# Nanobody mutations against a Castellaniella DUF3293 domain

The nanobody covered a patch of strands and loops, combining exposed nonpolar side chains with glutamines and aspartates, on a DUF3293 domain-containing protein from an unclassified Castellaniella. All structures and outcomes here came from computation, and none was checked by experiment.

Target sequence: MTNLAQAYQGARYYIDTPSPILIIIDQPQPDLQALHQQHRCTHSHILTPCNPHSRRLRPAANLRRLAALRHRLDILSATVLPTHNTDPTGQWPDEPGFWIAGLPPHTIRMLAKSFGQNAWVLCPADTIAQLQWAAG

Starting nanobody: QVQLVESGGGLVRPGGSLRLSCAASGSILSGATLGWYRQAPGKQRELVARINSNGFPVYADSVKGRFTISRDNAKNAVYLQMNSLKPEDTAVYYCNALDTYWDVKRYWGQGTQVTVSS

Numbering runs sequentially along each chain and follows no antibody scheme. Every mutation was in the nanobody, and each candidate was compared with the parent sequence, the best design up to that point.

## CDR2 and the CDR3 tip

The first candidate was Asn52→Lys/Val58→Thr/Tyr101→Gly. In CDR2, Asn52 had grazed the target's Trp133 and Gly136, and Val58 its Met1 and Gln9; Tyr101 in CDR3 had no stable partner. Predicted affinity increased, and this became the parent sequence. Lys52 hydrogen-bonded to the Gly136 backbone, and framework Gln44 settled against target Pro28, although Arg50 lost its hydrogen bond to target Gln9. Lysine's reach may have helped, but the mutations were not separated.

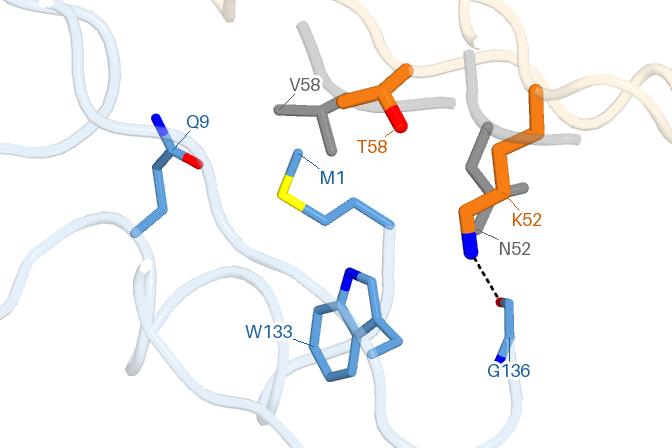
Asn52→Lys/Val58→Thr near target Met1, Gln9, Trp133 and Gly136, with old side chains gray, new ones orange and target residues blue. Here and below, any dashes link polar atoms that lie close in one sampled model; the text follows the consensus of the predictions, so the two can differ.

Thr100→Val/Trp102→Arg changed a CDR3 threonine resting on target Pro105 and a tryptophan with no lasting contact. The ranking was essentially unchanged, so the parent sequence stayed. Valine, similar in shape to threonine, kept the Pro105 contact, while Arg102 only brushed target Pro104 and Pro105.

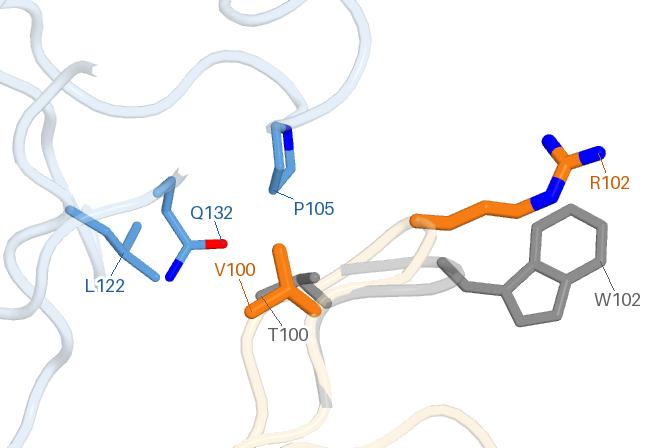
Thr100→Val/Trp102→Arg beside target Pro105, Leu122 and Gln132.

## Around target Asp26 and Gln130

Thr33→Leu/Arg50→His/Leu98→Asn/Thr100→Trp involved all three CDRs. Thr33 had skimmed target Gln130, and Arg50 had lain against it while forming a salt bridge with target Asp26. Leu98 had covered target Leu122 and Gln130, and Thr100 had met Pro105. The calculation strongly disfavored this candidate and gave no reliable pose. Lost charge, lost nonpolar surface and added bulk were all possible causes.

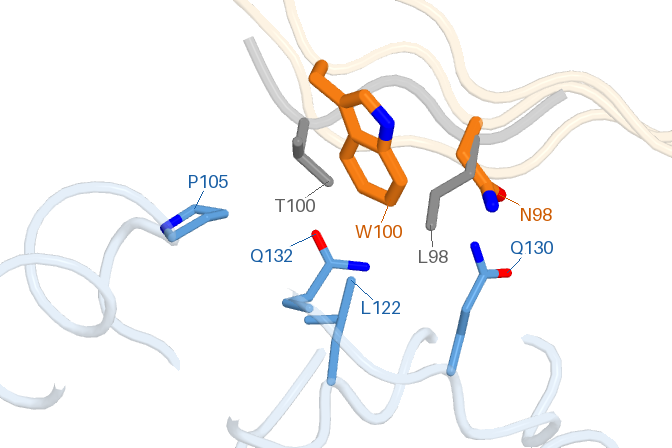
Thr100→Trp/Leu98→Asn, overlaid on the parent pose, with target Pro105, Leu122, Gln130 and Gln132.

Thr33→Tyr/Arg50→Thr replaced the same CDR1 and CDR2 neighbors of Gln130. Predicted affinity decreased sharply, and the nanobody's placement became uncertain. A short, neutral threonine could not reproduce the salt bridge to Asp26, though the larger tyrosine might also have interfered.

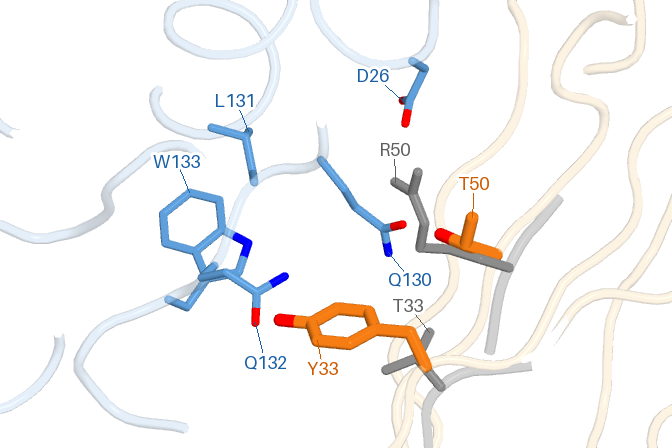
Thr33→Tyr/Arg50→Thr near target Asp26, Gln130, Gln132 and Trp133.

Thr33→Gly/Arg50→His removed the side chain skimming Gln130 and put a ring in place of Asp26's partner. It ranked far worse. His50 lay against Gln130 and hydrogen-bonded to it, and the nanobody's Phe56 reached target Met1, but the salt bridge was gone and Gly33 had no regular contact. Histidine is shorter than arginine and mostly uncharged, which suggested that bonding to Gln130 could not replace charge pairing.

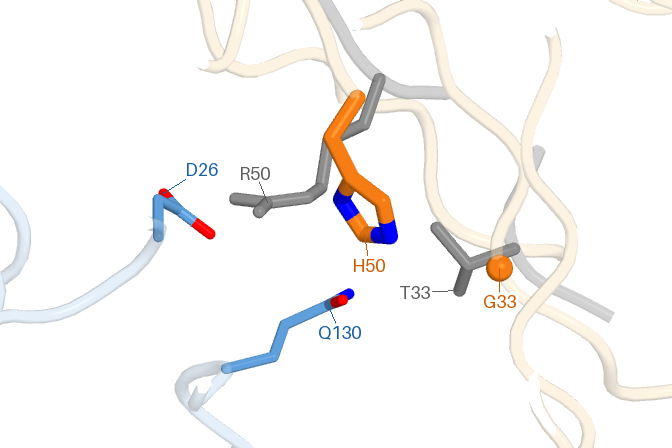
Arg50→His/Thr33→Gly with target Asp26 and Gln130.

## The Asp126 loop and its neighboring strands

In Ala32→Tyr/Lys52→Arg/Arg106→Asp, CDR1's Ala32 had lacked a partner, and Lys52 had bonded to the Gly136 backbone. Arg106 in CDR3 had lain along target Asp126 in a salt bridge, also hydrogen-bonding to target Gln130 and the Ile128 backbone. The predicted effect was strongly negative, with no dependable binding geometry. Repulsion between the new aspartate and Asp126 was a plausible contributor.

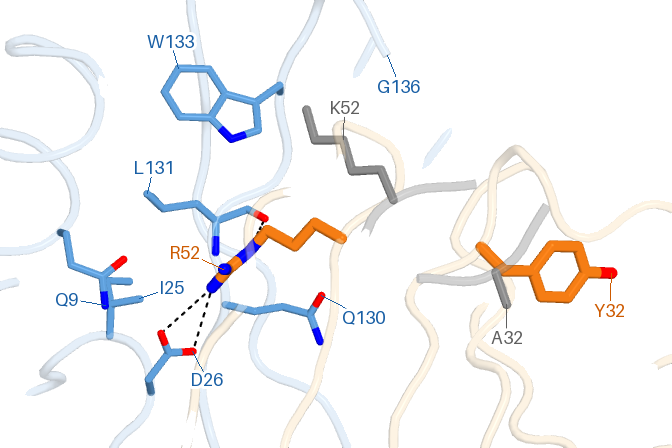
Lys52→Arg/Ala32→Tyr near target Gln9, Asp26, Trp133 and Gly136.

Asp99→Glu/Arg106→Tyr lengthened a CDR3 acid that had no steady contact and replaced the arginine facing Asp126. This candidate ranked much worse and could not be placed with confidence. A rigid aromatic ring may have fitted poorly against the acidic loop.

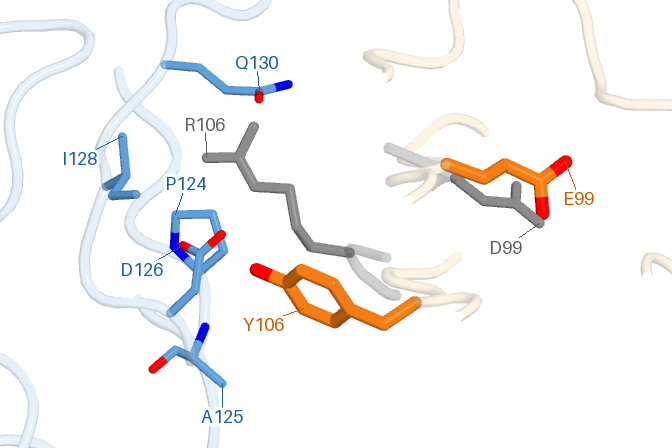
Arg106→Tyr/Asp99→Glu near target Pro124, Asp126, Ile128 and Gln130.

Next came Thr33→Pro/Arg50→Asn/Leu98→Thr/Val104→Thr. Besides the Gln130, Asp26 and Leu122 contacts of the first three residues, it affected CDR3's Val104, which had nestled among target His43, Pro105, Leu122 and Pro124. Predicted affinity fell steeply, leaving no trustworthy pose. The candidate gave up the Asp26 charge partner and put hydroxyls on a largely nonpolar patch, and either could have been costly.

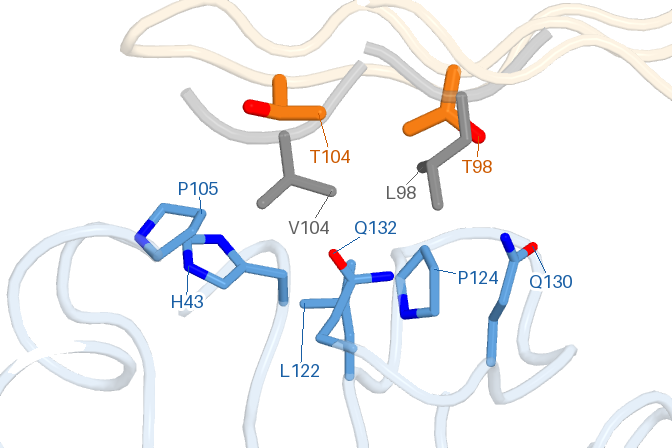
Val104→Thr/Leu98→Thr, superimposed on the parent pose, with target His43, Pro105, Leu122 and Pro124.

Tyr59→Glu/Arg106→Phe altered a CDR2 tyrosine that had just reached target Met1, along with the partner of Asp126. It was heavily disfavored by the calculation, and its orientation was unresolved. Phenylalanine's side chain offered the aspartate no hydrogen bond, the likelier problem given how peripheral Tyr59 had been.

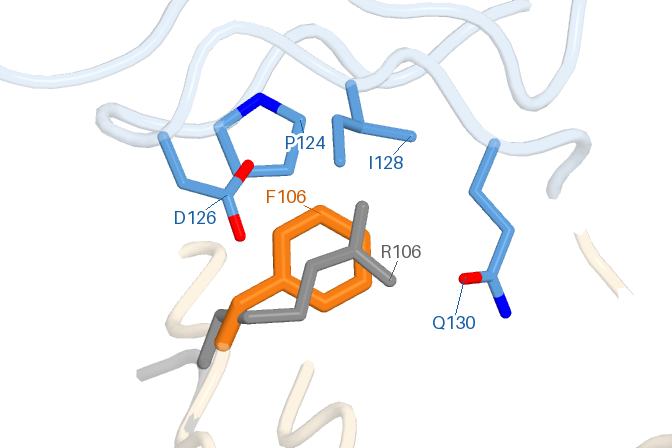
Arg106→Phe, overlaid on the parent pose, beside target Pro124, Asp126, Ile128 and Gln130.

Arg50→His/Arg106→Tyr exchanged the arginines paired with Asp26 and Asp126. The predicted effect was large and negative, again without a credible pose. Both aspartates had probably been left without suitable partners.

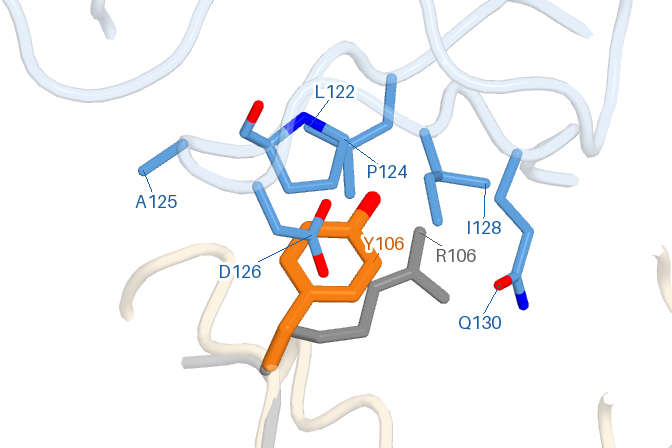
Arg106→Tyr, placed on the parent pose, with target Pro124, Asp126, Ile128 and Gln130.

## The Pro105 and Leu122 patch

Thr33→Asp/Leu98→Phe changed the threonine near Gln130 and the leucine lying over Leu122 and Gln130. Predicted affinity stayed about level, and the parent sequence was retained. Asp33 hydrogen-bonded to Gln130, Phe98 extended to Pro124, and Thr100 gained contact with Leu122 and a hydrogen bond to target Gln132. The site apparently had room for a ring, but the added contacts did not explain the flat result.

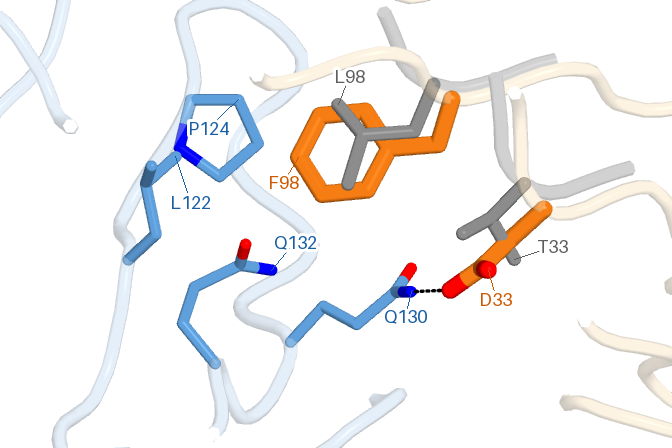
Leu98→Phe/Thr33→Asp with target Leu122, Pro124, Gln130 and Gln132.

Ala32→Tyr/Arg50→Lys/Asp99→Glu/Thr100→Val combined two positions lacking stable contacts with the Asp26 partner and the threonine on Pro105. It ranked better and became the parent sequence. Lys50 kept the salt bridge and hydrogen-bonded to Gln130, as did framework Tyr37. Val100 spread across Pro105, Leu122 and Gln132, Trp102 met target Pro104, and Gly101 formed a backbone-to-backbone hydrogen bond with target His106. Tyr32 and Glu99 remained without partners, while the Lys52–Gly136, Leu98–Leu122 and Val104–Pro124 contacts lapsed. Lysine's combination of charge and hydrogen bonding may have helped, though no mutation was isolated.

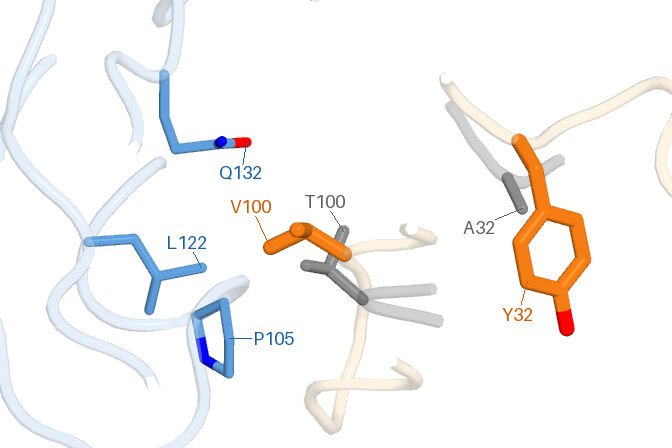
Thr100→Val/Ala32→Tyr, shown with target Pro105, Leu122 and Gln132.

Lys50→Arg/Lys52→Asn/Val100→Thr/Gly101→Tyr restored four starting residues. Lys50 had bonded to Asp26 and Gln130, Lys52 had grazed Trp133, Val100 had covered the Pro105 patch, and Gly101 had bonded to target His106. Predicted affinity decreased greatly. Arg50 still paired with Asp26, Asn52 bonded to the Gly136 backbone, Thr100 to Gln132, and Tyr101 engaged His106. However, the Tyr37–Gln130 bond disappeared, Trp102 left Pro104, and Thr100 missed Pro105. Those losses may have mattered, but the contacts did not account for so large a drop.

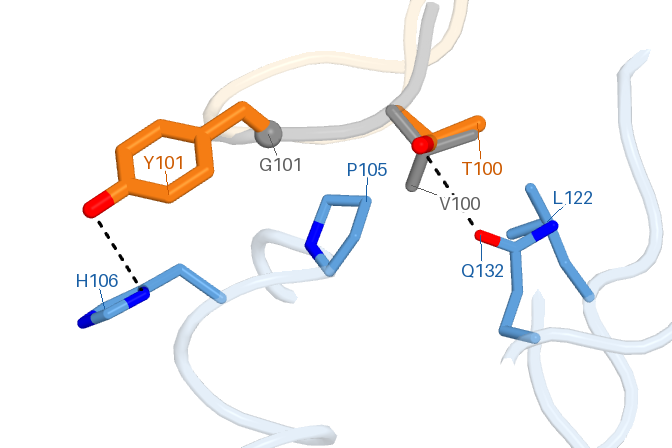
Val100→Thr/Gly101→Tyr beside target Pro105, His106, Leu122 and Gln132.

## CDR3 between target Pro104 and Asp126

In Ile28→Ser/Lys50→Arg/Trp102→Asp/Arg106→Asp, CDR1's Ile28 had made no persistent contact, and Lys50 had held Asp26 and Gln130. Trp102 had rested on target Pro104 and His106, while Arg106 had engaged Asp126, Ile128 and Gln130. The candidate ranked far worse, with no well-defined pose. An acid facing Asp126 was again a suspect, among several changes.

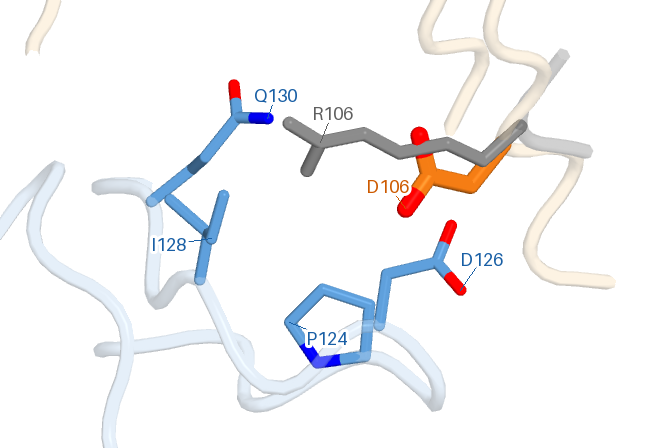
Arg106→Asp near target Pro124, Asp126, Ile128 and Gln130.

Val100→Ile/Gly101→Pro/Trp102→Arg/Asp103→Glu rewrote the CDR3 tip. Val100 had covered Pro105, Leu122 and Gln132, Gly101 and Trp102 had met target His106, Trp102 also Pro104, and Asp103 had brushed Pro105. The calculation strongly disfavored it and could not position it reliably. Proline restricts the backbone and lacks an amide hydrogen, so it may have distorted the loop.

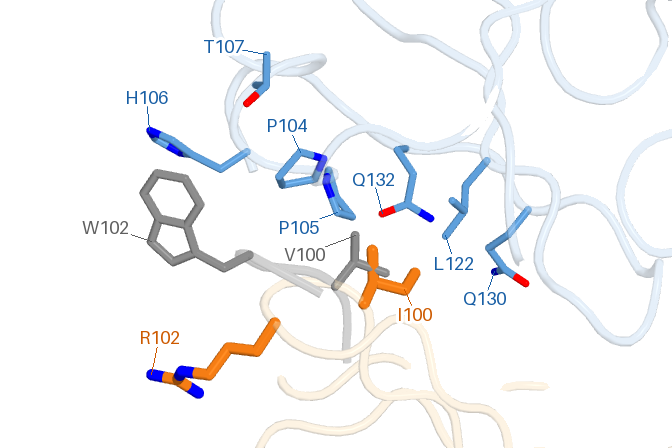
Val100→Ile/Trp102→Arg near target Pro104, Pro105, His106 and Leu122.

Val100→Ser/Gly101→Leu/Asp103→Arg changed three of those residues, which had faced the Pro105 patch and target His106. The predicted effect was strongly negative. None of the new residues held a steady contact, and the Gln44–Pro28, Lys50–Gln130 and Trp102–Pro104 contacts were lost. Replacing valine with a small polar residue, and removing glycine's flexibility, may have loosened the tip from the target.

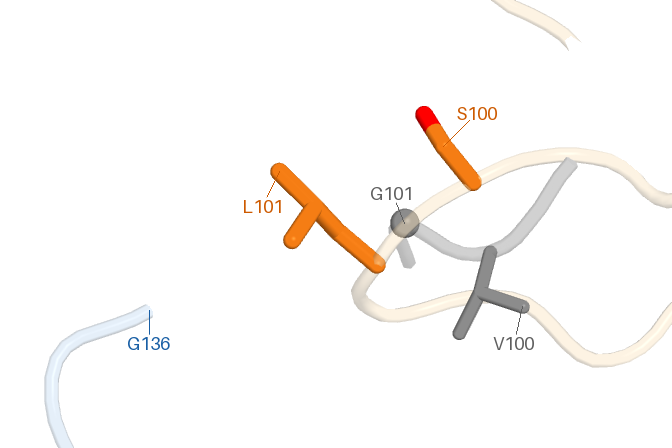
Val100→Ser/Gly101→Leu, with the earlier nanobody laid onto the new pose and target Gly136 drawn.

Trp102→Arg/Arg106→Ser replaced the tryptophan on target Pro104 and His106 and the arginine engaging Asp126, Ile128 and Gln130. Predicted affinity increased, and both mutations were kept. Ser106 hydrogen-bonded to Asp126, and Val104 regained target Pro124. Arg102 only grazed Pro104 and Pro105, while the Val100–Gln132 and Gly101–His106 contacts were lost. The Asp126 salt bridge was thus dispensable in this setting. A small hydroxyl-bearing side chain may have satisfied the aspartate while letting CDR3 settle, although the two mutations were not separated.

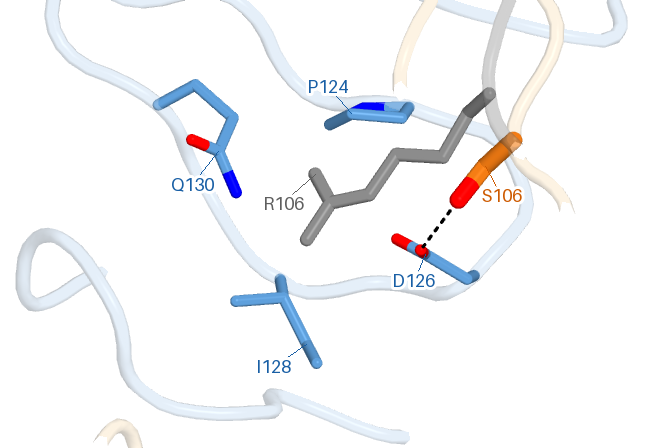
Arg106→Ser with target Pro124, Asp126, Ile128 and Gln130.

## The complete interface

That candidate was the best overall, ranking far above the start with a confidently predicted interface. It carried Ala32→Tyr/Arg50→Lys/Asn52→Lys/Val58→Thr/Asp99→Glu/Thr100→Val/Tyr101→Gly/Trp102→Arg/Arg106→Ser.

Final nanobody: QVQLVESGGGLVRPGGSLRLSCAASGSILSGYTLGWYRQAPGKQRELVAKIKSNGFPTYADSVKGRFTISRDNAKNAVYLQMNSLKPEDTAVYYCNALEVGRDVKSYWGQGTQVTVSS

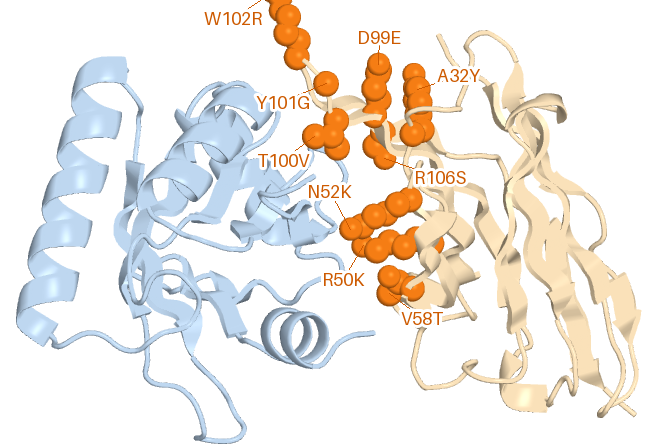
The final complex, with the target pale blue, the nanobody pale orange and side chains that differ from the start as orange spheres.

The predictions favored a long, positive side chain at nanobody position 50, with lysine serving both target Asp26 and Gln130. They favored compact nonpolar valines at 100 and 104 over the target's Pro105, Leu122 and Pro124, a flexible glycine at 101, and leucine or phenylalanine at 98. Opposite target Asp126, position 106 suited a nonaromatic hydrogen-bond donor, either serine or arginine. The framework also carried the interface: Tyr37 and Trp108 covered target Ile128 and bonded to Gln130 and Asp126 respectively, Leu47 lay against Asp26, and Gln44 against Pro28.

Because mutations always came in groups, the warnings remained inferences. The predictions argued against shorter, neutral residues at 50, acids or aromatic rings at 106, and combinations that stiffened the CDR3 tip or stripped its nonpolar cover from the target.